# Tuning an antibody against ribosomal protein eL38

The target is the eukaryotic large ribosomal subunit protein eL38: MNRIEEIKDFLLTARRKDAKSVKIKKNKNNVKFKVRCSKYLYTLVITDKEKAEKLKQSLPPGDLEEQKALVCSRLV

The starting antibody Fv, with its heavy chain (HC) and light chain (LC) each numbered sequentially: VH: QVQLVQSGAEVKKPGSSVKVSCKASGGTFSRSYFHWVRQAPGQGLEWIGRIYPSKGSTNYNQKFKGRATITADKSTSTAYMELSSLRSEDTAVYYCARSDGGYISGLDYWGQGTLVTVSS VL: QIQLTQSPSSLSASVGDRVTITCSASSSLLFIYWYQQKPGKAPKAWIYYADTLHSGVPSRFSGSGSGTDYTLTISSLQPEDFATYYCQQHYGNLYTFGGGTKVEIK

Computed backbone of the complex, before any changes:
């Protein structure tokens, strides 16, 4: 697992042409933002829950297709 | 190439409304954010609000809530901003600007601006 | 709502000078950007994510900072750099601009 330390690096990784999916996982003590690329899964860990929520709100509003394209996609 | 072309200058009386258009070409309209930003003469930039056309969802600067209405027409790739109850301090250049909805890149493309003059 | 204070509001400098512009926030920022605007023209995206130059921006420009304090630096001012520079942030879905810094030649 490749850990990303900075929000900007996560977003730049998600802009790569080989980025396949983005997933958000809320845990008790942190929130993980994961981008799946061709070779690796990159993970940003945010422990400040307000900051994590604001980052999530900065992303496109959720519907199934948009969240699959940016946040969570298992198909195409 | 992404281009944003805005409607022409307008002269309005106090108490009236104005609706400015912003036609986008060369990119994905429905999956980008479209913002409205104004600049009064000799002043700085002031954010009004944004729309995400795919969902029609909007967010506004609290200062303009109740007076500004931002809409989009996906079939014509055009965003609109309507400002009601105009007063002289609303005299400004109104810009539309795009941000990438998937990869939040800031306001990377701007229209040419629309001068709205409010005078009695 | 996060307020951005730019400093100085204006400055005069000579060609070749090193110029530094600051943007200070009322609380820690998540996203920060810089724009260049020349008189009579729309702003241009200049720097995003605090330190990443937009395509076509000369390498004499740099951005830095974290938390509440950010800077834009021009290492050797050129005649074409006369402009007003704005910082801008968003935190979730709300956007704020700084007041601008006007850069003039001596």
């Amino acid at each position: 697992m490749n850990r990303i330390e900075e929000i900007k690096d996560f977003l730049l990784t998600a802009r790569r042409k080989d980025a396949k999916s983005v997933k958000i996982k809320k845990n008790k003590n942190n929130v993980k933002f994961k981008v799946r690329c061709s070779k690796y899964l990159y993970t940003l860990v945010i422990t400040d829950k307000e900051k994590a929520e604001k980052l999530k709100q900065s992303l496109p509003p959720g519907d199934l297709e948009e969240q699959k394209a940016l946040v969570c996609s298992r198909l195409v | 190439q992404v281009q944003l072309v805005q409607s022409g200058a307008e002269v309005k009386k106090p108490g009236s409304s104005v609706k400015v258009s912003c036609k986008a070409s060369g990119g994905t309209f429905s999956r980008s954010y479209f913002h409205w930003v104004r600049q009064a003469p000799g002043q700085g930039l002031e954010w009004i609000g944004r729309i995400y056309p795919s969902k029609g969802s909007t967010n506004y600067n609290q200062k303009f809530k109740g007076r500004a209405t931002i809409t989009a027409d996906k079939s014509t790739s055009t965003a609109y901003m309507e400002l009601s109850s105009l007063r002289s301090e609303d005299t400004a250049v109104y810009y539309c600007a795009r941000s990438d909805g998937g990869y939040i890149s800031g306001l990377d493309y701007w229209g040419q601006g629309t001068l709205v003059t409010v005078s009695s | 709502q996060i307020q951005l204070t730019q400093s100085p509001s204006s400055l005069s400098a000579s060609v070749g000078d090193r110029v530094t512009i600051t943007c200070s926030a009322s609380s820690s920022l998540l996203f920060i950007y810089w724009y260049q605007q020349k008189p009579g023209k729309a702003p241009k995206a200049w720097i995003y994510y605090a330190d990443t130059l937009h395509s076509g921006v000369p390498s004499r420009f740099s951005g830095s900072g974290s938390g509440t304090d950010y800077t834009l630096t021009i290492s050797s001012l050129q005649p074409e750099d006369f402009a007003t520079y704005y910082c801008q942030q968003h935190y979730g879905n709300l956007y704020t601009f700084g007041g601008g810094t006007k850069v003039e030649i001596k």

Every structure and binding effect here comes from prediction, and none has been measured.

## 1. What does HC I104P do in CDR-H3?

Result: The candidate ranks better and becomes the parent sequence. Isoleucine has no lasting contact with the target, whereas proline rests against target L11 and S58. The pose shifts, bringing HC K55 to target P61, HC Y103 to target V22, and HC R50 into a hydrogen bond with the target Q57 backbone. Proline's rigid ring may both shape the loop and supply a compact nonpolar surface.

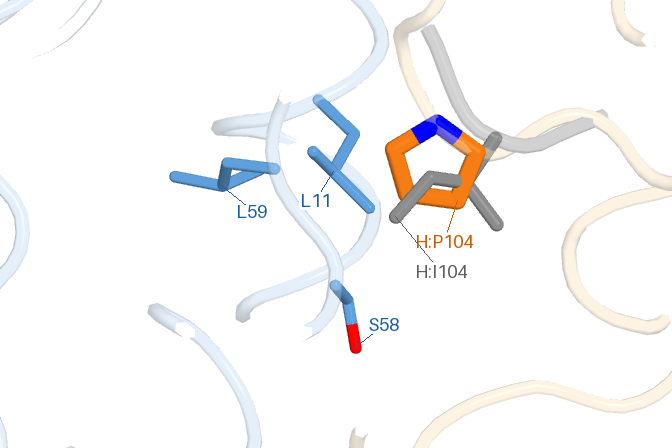
HC I104P, with the old side chain in gray, the new one in orange, and target L11, S58 and L59 in blue. Throughout, dashed lines are the polar contacts of just the one model drawn; the description keeps to bonds found in a majority of the models.

## 2. How do HC Y33L, HC S105E and LC L30D fare together?

Result: Predicted binding is sharply reduced, so the parent sequence stays. In the parent, HC Y33 hydrogen-bonds to the target L59 backbone, HC S105 hydrogen-bonds to target R15, and LC L30 lies against target K51, K54 and L55. The candidate cannot be placed reliably on the target. Losing a hydroxyl or burying a charge could hurt, but no mutation can be singled out.

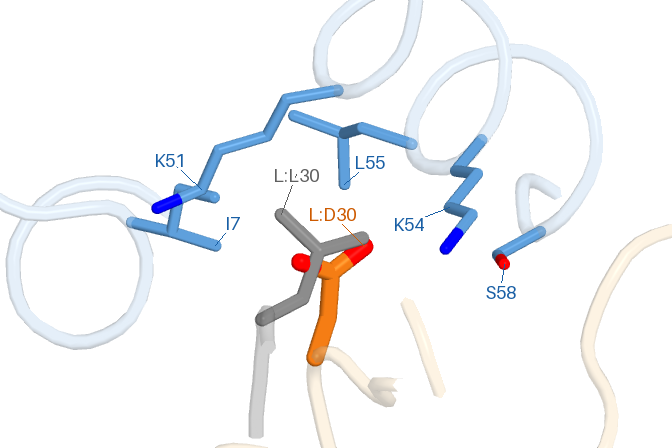
LC L30D with target I7, K51, K54, L55 and S58.

## 3. What happens with LC Y49M in CDR-L2?

Result: The modelled interaction gets weaker, and tyrosine stays. Its ring spans target K8, L11 and L12, while methionine reaches only K8. LC T52 gains a hydrogen bond to that lysine, but HC R50 loses its own to target Q57. This helix face seems to suit a broad aromatic side chain.

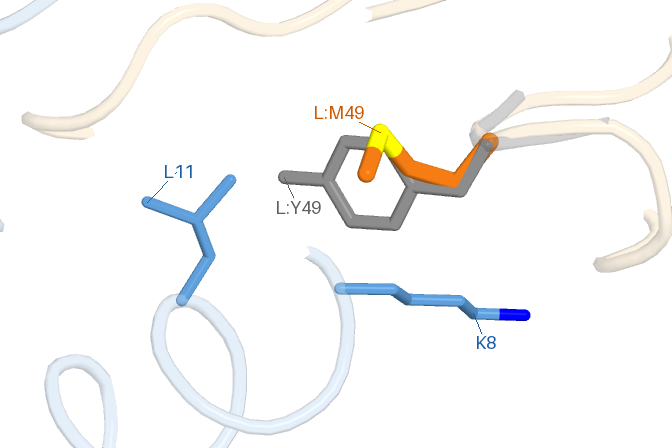
LC Y49M with target K8 and L11, the old binder overlaid on the new pose.

## 4. Does HC R31Y in CDR-H1 make a difference?

Result: Predicted binding is essentially unchanged, and the mutation is not kept. Arginine only grazes target D63, while tyrosine leans on target E66, apparently an even trade.

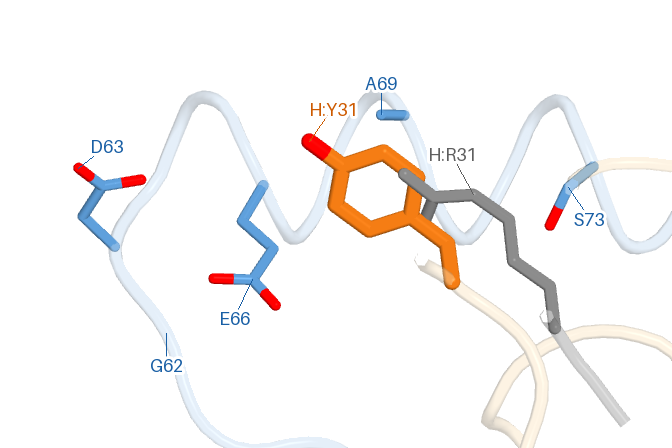
HC R31Y with target G62, D63, E66, A69 and S73.

## 5. What comes of combining HC K55H, HC P104E and LC Y91M?

Result: This candidate ranks worse and is dropped. LC M91 still meets target K54, but HC H55 scarcely reaches target P61. HC E104 gives up proline's fit against target L11 and S58 for a faint touch on R15. HC Y33, R50 and Y52 also lose contacts along target Q57 to P60. Removing the proline is a plausible cause, though not isolated here.

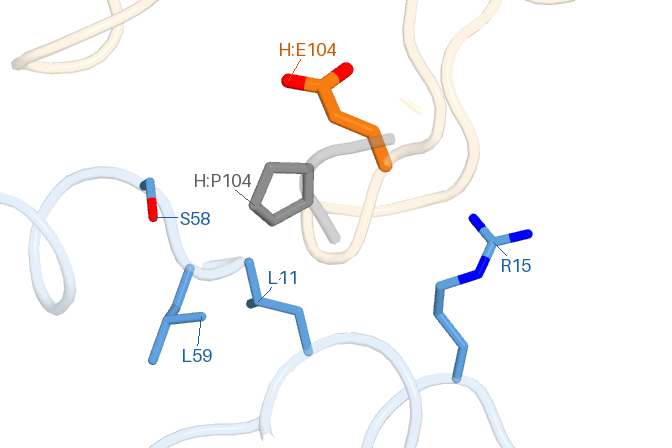
HC P104E with target L11, R15, S58 and L59.

## 6. How does LC N93G in CDR-L3 compare?

Result: The mutation is predicted to diminish binding, so asparagine remains. It only brushes target Q57, and glycine makes no stable contact. Yet the pose moves, and HC Y33, R50 and Y52 let go of target L59, Q57 and P60 respectively. The cost may be indirect, perhaps through a more flexible loop.

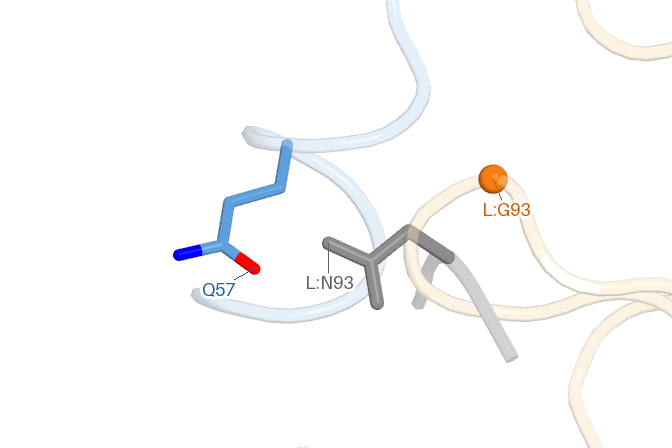
LC N93G with target Q57.

## 7. What is the effect of HC Y52K in CDR-H2?

Result: Predicted binding is reduced, and the parent sequence stands. Tyrosine lies against target P60 and P61, while lysine hardly reaches P60. Neighbouring HC contacts disappear too, although LC Y49 gains a hydrogen bond to target R15. Aromatic rings pair well with prolines, a fit that a flexible, charged chain probably cannot reproduce.

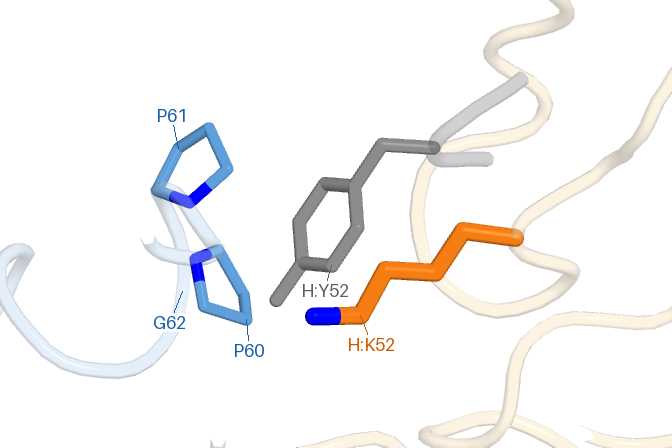
HC Y52K with target P60, P61 and G62.

## 8. How do HC D100A, HC G106E and LC T52K fare together?

Result: The modelled interaction gets much stronger, and all three mutations enter the parent sequence. HC E106 forms a salt bridge with target R15, where glycine offered no steady contact. HC A100 gives up aspartate's marginal touch on that arginine, and LC K52 settles against target L12, which threonine only skimmed.

The pose shifts as well. HC Y33 and Y52 move to target G62, HC R50 loses its bond to target Q57, and LC S28 hydrogen-bonds to target K54. The salt bridge is an attractive explanation, but the credit belongs to the set.

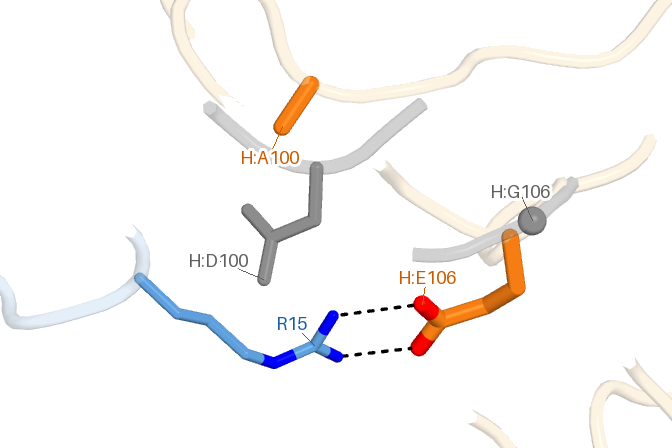
HC D100A and HC G106E with target R15, the old binder overlaid on the new pose.

## 9. What happens with HC G102L in CDR-H3?

Result: The mutation is predicted to boost binding and is carried forward. Glycine makes only glancing contact with target V22 and P60. Leucine lies along target A19, K20, S21 and V22, where a loop runs into a strand, and probably fills space that was empty.

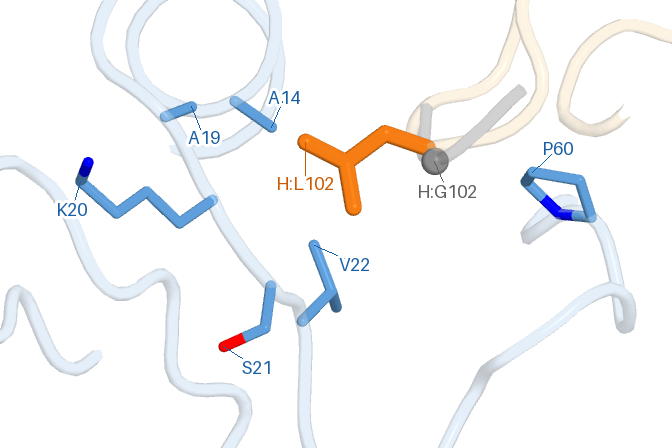
HC G102L with target A14, A19, K20, S21, V22 and P60.

## 10. What does HC G101L do next door?

Result: It ranks worse, so glycine stays. Leucine sits more fully against target P60, and LC F31 gains contacts. However, HC R31 trades the salt bridge it now has with target D63 for a hydrogen bond to the K20 backbone, and HC Y33 and Y52 lose target G62. Bulk here seems to dislodge the heavy chain from this target loop.

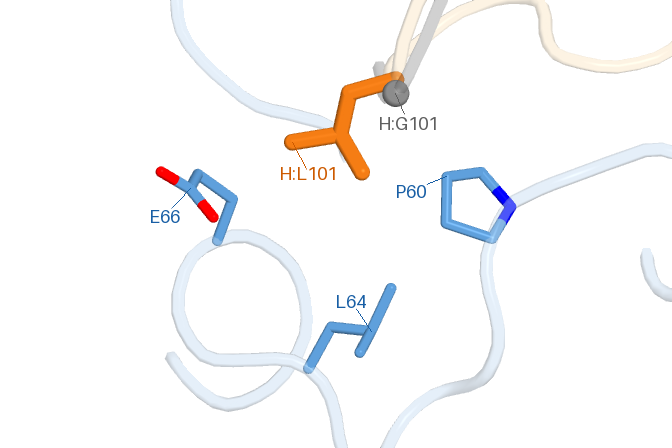
HC G101L with target P60, L64 and E66.

## 11. How does LC H90A in CDR-L3 compare?

Result: The mutation is predicted to weaken binding greatly and is discarded. Histidine rests on target S58, whereas alanine just grazes Q57. LC F31 and Y49 gain contacts around target K8, but HC contacts with target G62 and D63 are lost. Histidine may therefore help set the orientation of the whole Fv.

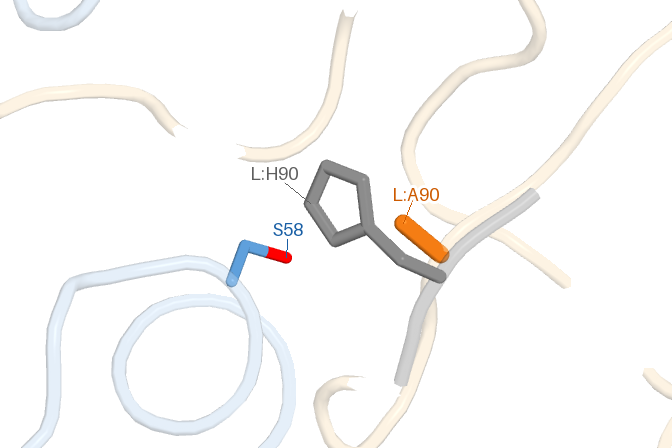
LC H90A with target S58.

## 12. What is the effect of HC P104G?

Result: Predicted binding is reduced, and proline is retained. By now it nestles among target L11, S58, L59 and P60, while glycine merely skims R15 and P60. HC Y33 gains some packing, but LC Y49 loses its hydrogen bonds and LC H90 leaves target S58. Considering isoleucine and glutamate too, the site appears to prefer proline's compact, rigid shape.

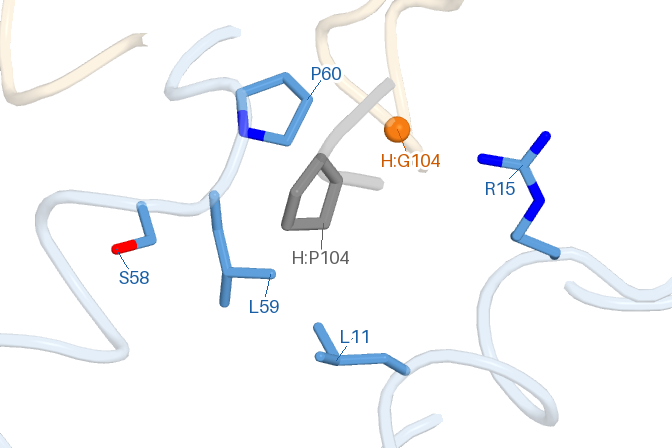
HC P104G with target L11, R15, S58, L59 and P60.

## 13. Does LC Y49A make a difference?

Result: The modelled interaction gets weaker, leaving the parent sequence in place. Tyrosine covers target L11, L12 and R15, hydrogen-bonds to R15, and makes a backbone hydrogen bond with K8. Alanine hardly reaches target K8 and L11, and new packing by HC Y103 and LC F31 apparently cannot compensate. As with methionine, the missing ring is the likely cost.

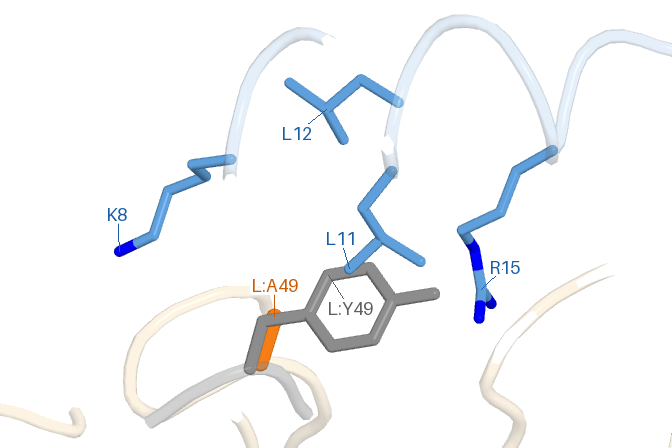
LC Y49A with target K8, L11, L12 and R15.

## 14. What comes of combining HC G101L, LC F31L and LC D51Q?

Result: The candidate ranks far worse and is set aside. LC L31 keeps phenylalanine's contact with target L11, LC Q51 loses the salt bridge to target K8, and HC L101 only brushes target P60. New hydrogen bonds to the target backbone appear, but HC contacts with target G62 and D63 are lost, as with HC G101L alone. That mutation probably contributes, while the share of each LC change is unclear.

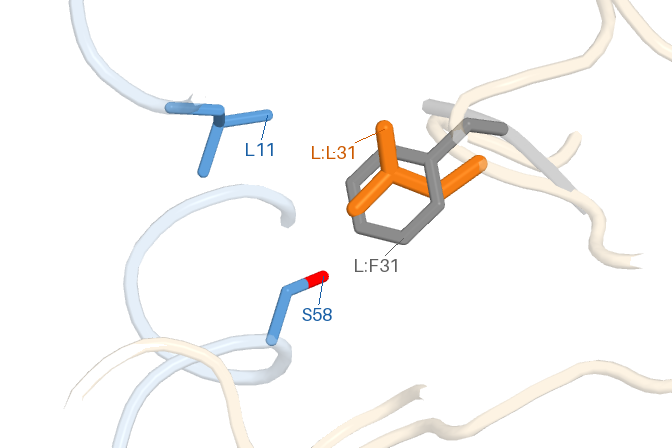
LC F31L with target L11 and S58.

## 15. What does LC D51L do in CDR-L2?

Result: Predicted binding is about unchanged, and aspartate stays. Leucine makes no lasting contact, so the salt bridge to target K8 disappears, along with LC Y49's backbone hydrogen bond to it. The bridge seems to add little, perhaps because water competes for those charges.

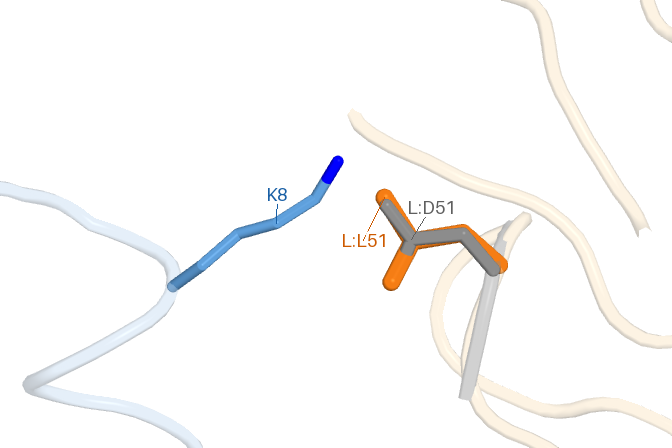
LC D51L with target K8.

## The final design

The best design is candidate 9, which ranks far better than the start. It carries HC D100A, G102L, I104P and G106E plus LC T52K, and its interface is predicted with confidence.

Final sequence: VH: QVQLVQSGAEVKKPGSSVKVSCKASGGTFSRSYFHWVRQAPGQGLEWIGRIYPSKGSTNYNQKFKGRATITADKSTSTAYMELSSLRSEDTAVYYCARSAGLYPSELDYWGQGTLVTVSS VL: QIQLTQSPSSLSASVGDRVTITCSASSSLLFIYWYQQKPGKAPKAWIYYADKLHSGVPSRFSGSGSGTDYTLTISSLQPEDFATYYCQQHYGNLYTFGGGTKVEIK

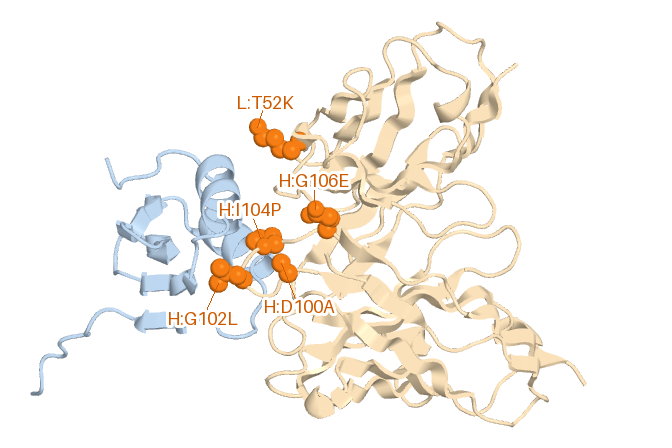
The final complex, with the target in pale blue, the binder in pale orange, and side chains that differ from the start as orange spheres.

## What eL38 wants from a binder

The predictions favor a closely fitted CDR-H3: proline at HC 104 against target L11 and S58 to P60, leucine at HC 102 along target A19 to V22, and glycine at HC 101. They also favor glutamate at HC 106 facing target R15, though only tested together with HC D100A and LC T52K.

Around this core, they favor rings: LC Y49 across the target helix bearing L11 and R15, LC H90 on target S58, and HC Y52 on the target loop from P60 to D63. HC Y33 and LC L30 look worth keeping, although that evidence comes from a combined change. HC 31 and LC 51 each tolerate a substitution without predicted gain.

The predictions argue against bulk at HC 101, glycine at HC 104 or LC 93, and replacing the interface rings with small or flexible side chains. A new contact appears to help only when the rest of the interface can accommodate it.